Target, mitochondrial inner membrane protease subunit 2 from commelinids: MRTGNSLWLLTKKALTGALIGVTISDRYVTLSPVRGSSMHPTFTGSSTSFPGSLKGDVVLVERFCLQKYKFSHGDVIIFRSPTNQKQMFVKRLIALPGDWIQVPESSEILQIQEGHCWVEGDNPASSLDSRSFGPIPLGLVQGRVTHVIWPPQRIGQVERKMPTGRISPY

Starting design, an 86-residue minibinder: MIKIYMSQLKKGIFNASVLDDDGNYYFGFIQDGIFKLYSEDGEEILLETEIDAKSIEDALDQLIERLSDTYEVVKKDPNSIELRKK

Here is the predicted structure of the unmutated complex.
Amino acid sequence: MRTGNSLWLLTKKALTGALIGVTISDRYVTLSPVRGSSMHPTFTGSSTSFPGSLKGDVVLVERFCLQKYKFSHGDVIIFRSPTNQKQMFVKRLIALPGDWIQVPESSEILQIQEGHCWVEGDNPASSLDSRSFGPIPLGLVQGRVTHVIWPPQRIGQVERKMPTGRISPY
Amino acid sequence: MIKIYMSQLKKGIFNASVLDDDGNYYFGFIQDGIFKLYSEDGEEILLETEIDAKSIEDALDQLIERLSDTYEVVKKDPNSIELRKK
């Protein structure tokens, strides 16, 4: 059964390569569980604080973006809370330095200054984000979310998109 | 040389983004009249000083004064400063 042996060998090589890649790339790529509902429906987050729960999505986070802090509008980023640096948030990057943005439910327009960005969750009903704490320092950013990698039925690339009604006016 | 970019979250609360010569960003903020600058990993406070500011420029002016023993100002803009170690 040469085909069966070849498939098994290829499977073992692929699994070995994946394991080596994860262990070598930890500095550049990491895994993060999603908590809360601020990014619903893009992510399903765990609603419990039970340790070890795998009920929420697990996402792949790349850290190459931190070499030059080059981001695109609609990227999903993971960052430390501006009020509690031990807490991690996942939000969508809406505005970059030099952009003009209209604060939602306000006629105020502000320009994002250097070294900062504006972030918003996909679920405005349950998102604590820049609408509440303003632009965040880029130093808080820990990486960019690229994929959902768990659970299997949700595996896929995270779409770069802007929320409905968000247009860069300038 | 370091660059400090300041923004205001709301009255009396300011966020700082600090860029070092190697291109690493650090974060800090002013709250309750106290400026805190955190390490890259956020585990340690690198600098803590009193800054009771009413505006971004006021915050930067006070920060320059508080750091004057160690740093000198190279450039000052309305929302940012550049400092060099003495």

The binder lays a sheet across a site made largely of target loops and short helical stretches. Its first strand runs along target Q113 to H116, while binder N15, S17, Y25 and F27 cover the patch around target G115 and P137 to L140. At the edge, a binder loop carrying D41 meets target R80. All structures and binding outcomes described here are computed rather than measured. Each round alters the parent, meaning the best design so far.

## Round 1: F27I

Binder F27, on the third strand, rests against target R80, Q85, P137, G139 and L140. With isoleucine there, predicted affinity is lower, and the parent stays. The variant cannot be placed on the target with confidence. A short, branched side chain probably cannot span the surface that the ring covers.

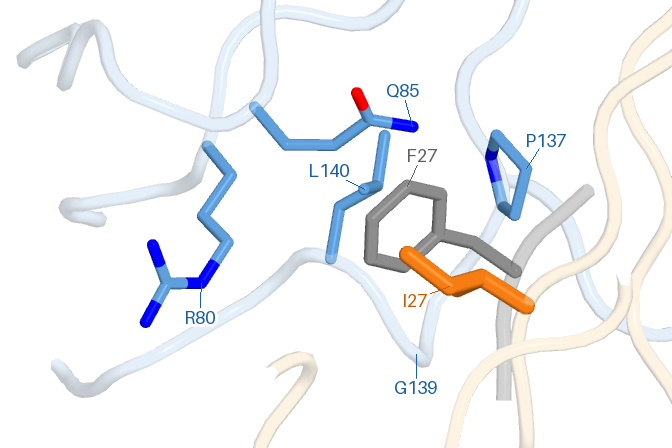
F27I beside target R80, Q85, P137 and L140, with the old side chain gray, the new one orange and target residues blue. Only one of the repeated predictions is pictured each time, with dashes for its possible hydrogen bonds; the text goes by what most predictions agree on, which may be fewer bonds.

## Round 2: Y5F and F27Y

One ring loses a hydroxyl and another gains one. Binder Y5, on the first strand, lies against target E114 and G115, while F27 covers the patch around Q85 and L140. Predicted affinity is about the same, so the pair is not adopted. F5 keeps the same neighbors, and Y27 hydrogen-bonds to target Q85 and the P82 backbone but leaves R80 and G139. These gains and losses may cancel.

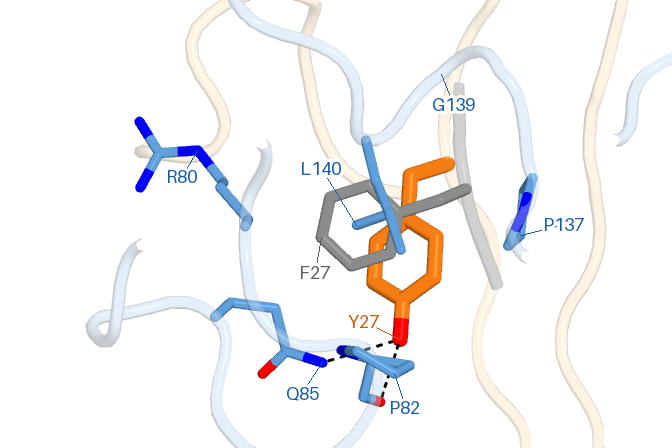
F27Y among target R80, P82, Q85, P137, G139 and L140.

## Round 3: E40R

Binder E40 sits in a loop and only grazes target Q142. Arginine is predicted to improve binding greatly, and this design becomes the parent. R40 hydrogen-bonds to target Y69 and the L66 backbone, and makes a backbone hydrogen bond to Q142. Its length and multiple hydrogen-bond donors likely turn a nearly idle position into an anchor.

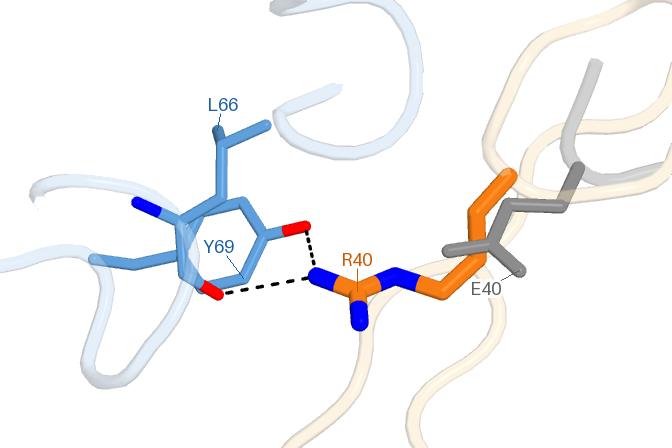
E40R with target L66 and Y69.

## Round 4: D41H

The next loop residue, D41, makes a backbone hydrogen bond to target R80. Predicted affinity is far lower with histidine, and the change is dropped. H41 keeps that bond and adds one to target R63, but binder Y5, N15 and F29 lose contacts with target G115, P82 and Q85, respectively. Removing a negative charge near target arginines may cost more than the new bond returns.

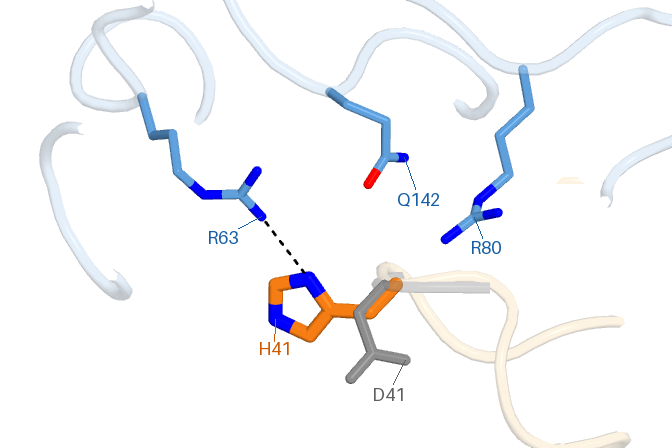
D41H near target R63, R80 and Q142.

## Round 5: L9I and F29Y

Binder L9, on the first strand, brushes target P82, T83 and F133, while F29, on the third, contacts P82, N84, Q85 and L140. The pair leaves predicted affinity essentially unchanged, and the parent stands. I9 settles against P82 and F133, Y29 adds T83 and a hydrogen bond to the target S81 backbone, and binder G42 gains a backbone bond to Q85. The contacts do not explain why these additions bring no benefit.

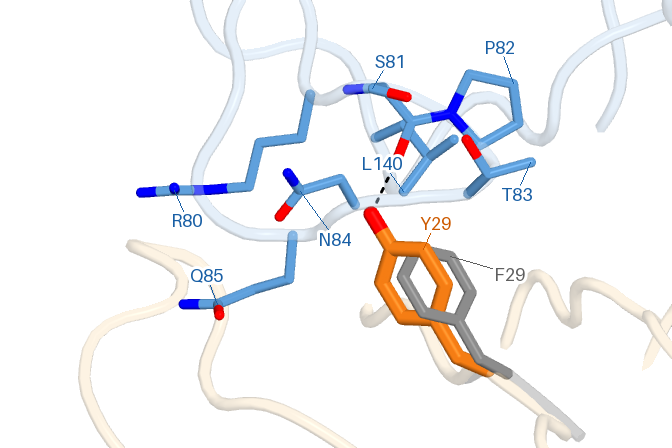
F29Y beside target R80 to Q85 and L140.

## Round 6: S7A and F27M

Binder S7, on the first strand, hydrogen-bonds to target H116, and F27 lies against R80, Q85, G139 and L140. Together the changes are predicted to impair binding severely, and neither is kept. A7 loses the bond and hardly reaches H116, M27 loses R80, and binder N15 no longer bonds to the target P82 backbone. The missing hydroxyl, the missing ring or both could be responsible.

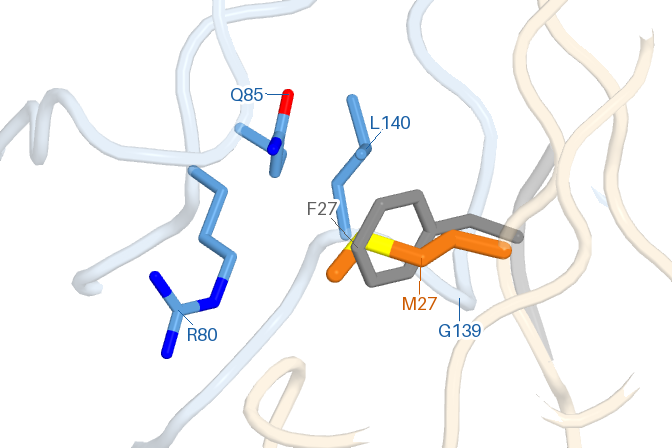
F27M with target R80, Q85, G139 and L140.

## Round 7: E43D

Binder loop residue E43 forms a salt bridge with target R80. Shortening it to aspartate lowers predicted affinity, so glutamate stays. D43 has no lasting contact with the target. Since the charge is the same, the likely cause is reach: one methylene fewer leaves the carboxylate short of R80.

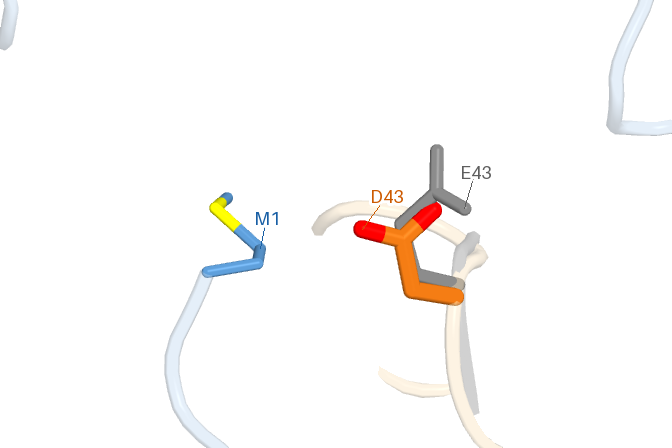
E43D with target M1, the old binder laid onto the new pose.

## Round 8: N15W and Y25K

On the second strand, binder N15 touches target P82 and P137 and hydrogen-bonds to the P82 backbone. On the third, Y25 rests on target Y69, G115 and L138. Predicted affinity falls sharply, and the parent is retained. No reliable pose emerges, so the new contacts are unknown. Tryptophan may be too bulky between the prolines, or lysine may suit the largely nonpolar patch poorly.

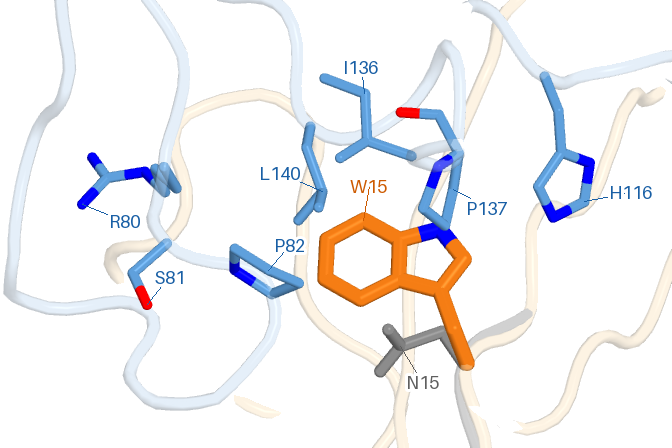
N15W, laid onto the parent's pose, near target P82, H116, I136, P137 and L140.

## Round 9: N15Y

Binder N15, between target P82 and P137, now changes alone. Tyrosine makes little difference to predicted affinity and is not carried forward. Y15 touches both prolines without the hydrogen bond. Elsewhere, contacts are traded: binder F27, for example, gains target P137 and loses R80. The asparagine's bond appears dispensable, and there seems to be room for a single ring.

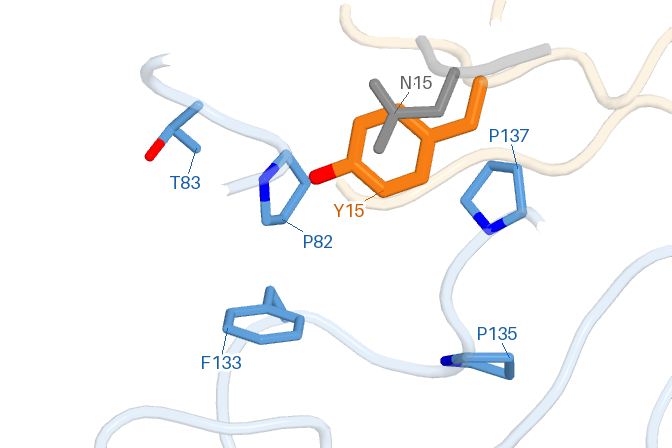
N15Y among target P82, T83, F133, P135 and P137.

## Round 10: Y25R

The ring of binder Y25 lies against target Y69, G115 and L138. Arginine here is predicted to impair binding strongly, and tyrosine stays. R25 keeps Y69 and L138 and exchanges G115 for G139. Binder N79 gains a bond to target Q113, but S17 loses its hold on G115 and R40 its bond to L66. This patch probably prefers a ring to a flexible, charged chain, which would also fit the lysine in round 8.

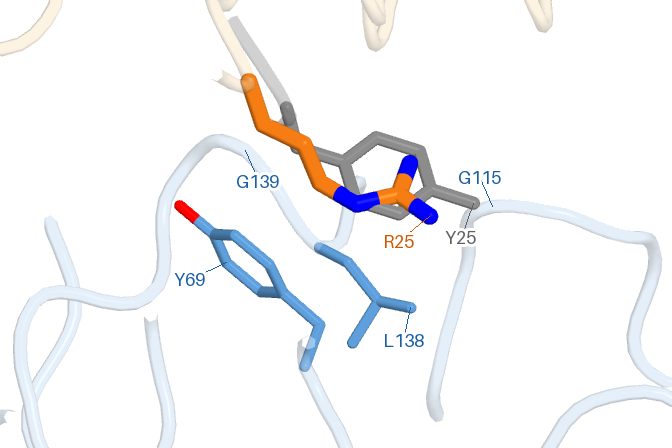
Y25R with target Y69, G115, L138 and G139.

## Round 11: D41Q

Binder D41, with its backbone bond to target R80, becomes a longer, neutral amide. Predicted affinity is much lower, and the change is discarded. Q41 keeps the backbone bond and binder F29 gains target T83, but the salt bridge from binder E43 to R80 disappears. As with histidine, the aspartate side chain seems to matter, perhaps through its charge or by shaping the loop.

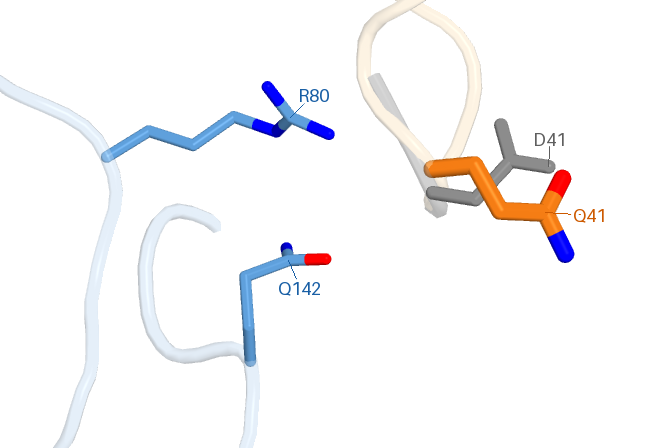
D41Q near target R80 and Q142.

## Round 12: S17M and G23N

Binder S17, on the second strand, sits against target G115 and P137 and hydrogen-bonds to the G115 backbone. G23, on the third, just skims Q67 and Y69. The result is a large drop in predicted affinity, leaving the parent in place. The variant's pose is uncertain. Methionine lacks the hydroxyl and plausibly crowds a tight spot, though replacing the glycine could also strain the binder.

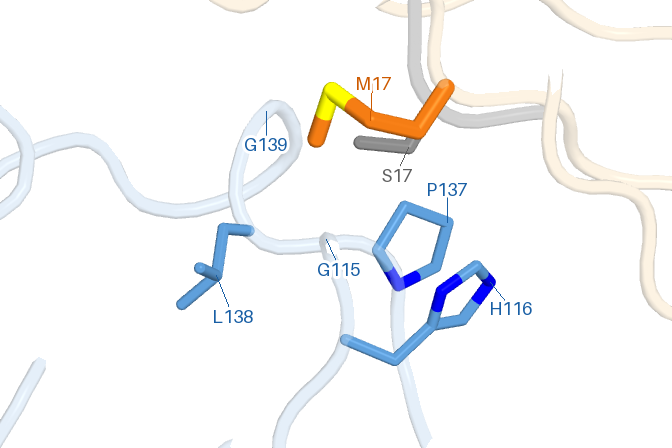
S17M beside target G115, H116 and P137 to G139.

## Round 13: Y5F and F27Y

The pair from round 2 returns on a parent carrying R40. Binder Y5 touches target E114 and G115, and F27 touches R80, Q85, G139 and L140. This time predicted affinity is higher, and both changes join the parent.

F5 keeps its contacts, while Y27 hydrogen-bonds to Q85 and covers P137, G139 and L140. Binder N15 loses its bond to target P82, and F29 leaves P82 and Q85. The Y27 hydroxyl is a plausible contributor, but neither change is tested alone. R40 may seat the binder in a way that lets the pair help.

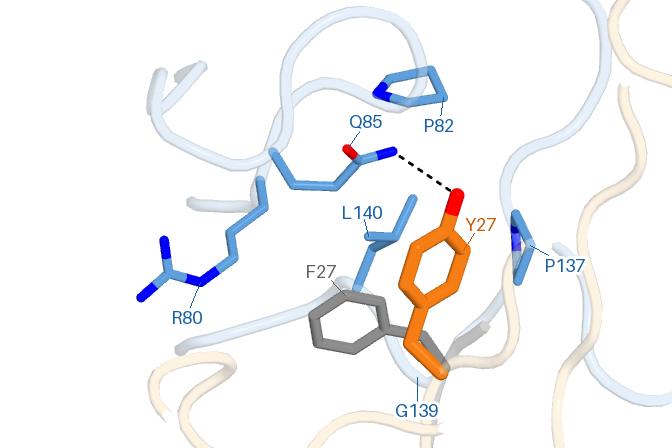
F27Y with target R80, P82, Q85, P137, G139 and L140.

## Round 14: K10I and D41L

Binder K10, on the first strand, has no stable target contact, and D41 makes its backbone bond to R80. These changes are predicted to impair binding greatly, and both are dropped. I10 reaches target T83 and L41 keeps the backbone bond, but binder N15 leaves P137 and E43 loses its salt bridge. Losing the aspartate is the likelier cause, given rounds 4 and 11, although K10I may contribute.

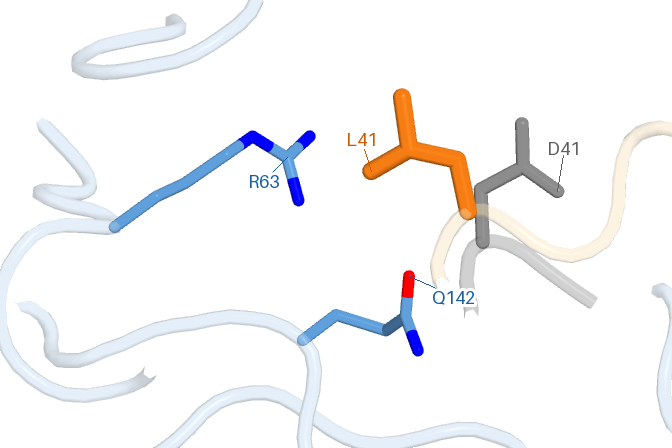
D41L near target R63 and Q142.

## Round 15: Y27M and G42W

Binder Y27 bonds to target Q85 and covers P137, G139 and L140, while loop residue G42 only brushes R80. Predicted affinity is lower, so the parent is unchanged. M27 loses Q85, which binder F29 now touches, and W42 lies across R80, Q85 and L140. Binder S17 loses its bonds to the L138 and G139 backbone, and R40 its bond to Q142. The added packing apparently fails to repay the lost hydrogen bonds, though the two changes cannot be separated.

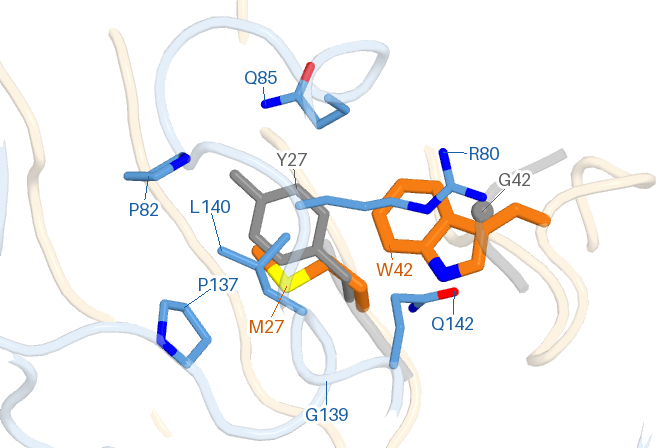
Y27M and G42W among target R80, Q85, P137, G139, L140 and Q142.

## The final design

The best design comes from round 13 and carries Y5F, F27Y and E40R. Its predicted affinity is far higher than the starting design's, and its interface is modelled with confidence.

Final sequence: MIKIFMSQLKKGIFNASVLDDDGNYYYGFIQDGIFKLYSRDGEEILLETEIDAKSIEDALDQLIERLSDTYEVVKKDPNSIELRKK

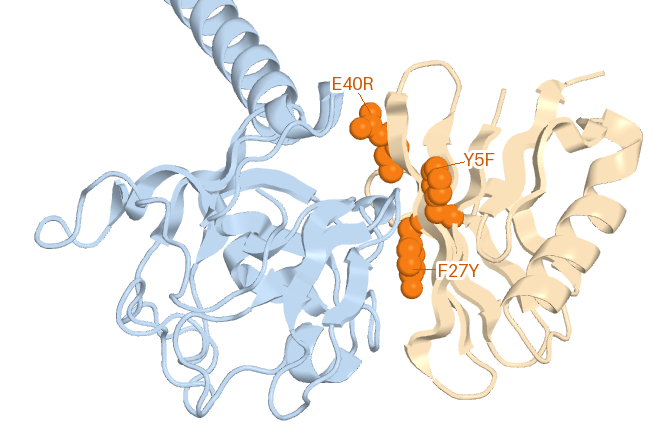
The final complex, with the target pale blue, the binder pale orange and side chains that differ from the start as orange spheres.

## What this target wants

At the center, the predictions favor aromatic rings at binder positions 25 and 27: tyrosine against target Y69 and L138, and tyrosine or phenylalanine across Q85 and L140. Beside them, a small serine at binder 17 bonds to the target backbone at G115, L138 and G139. Along the first strand, the best design has a ring at 5 over target E114 and G115, a backbone bond from M6 to Q113, and serine at 7 bonding to H116.

In the binder loop, the predictions favor arginine at 40, the clearest single gain, reaching target L66 and Y69. They also favor aspartate at 41 and a glutamate at 43, long enough to reach target R80. Binder positions 9, 15 and 29 tolerate some substitution without predicted benefit.

The predictions argue against replacing binder D41, shortening E43, or placing a positive charge at 25 or isoleucine at 27. Methionine at 17 or 27, alanine at 7 and tryptophan at 15 or 42 are also suspect, though each appears only in a paired change. Extra contacts are a poor guide on their own, especially when they come at the expense of the existing hydrogen bonds and salt bridge.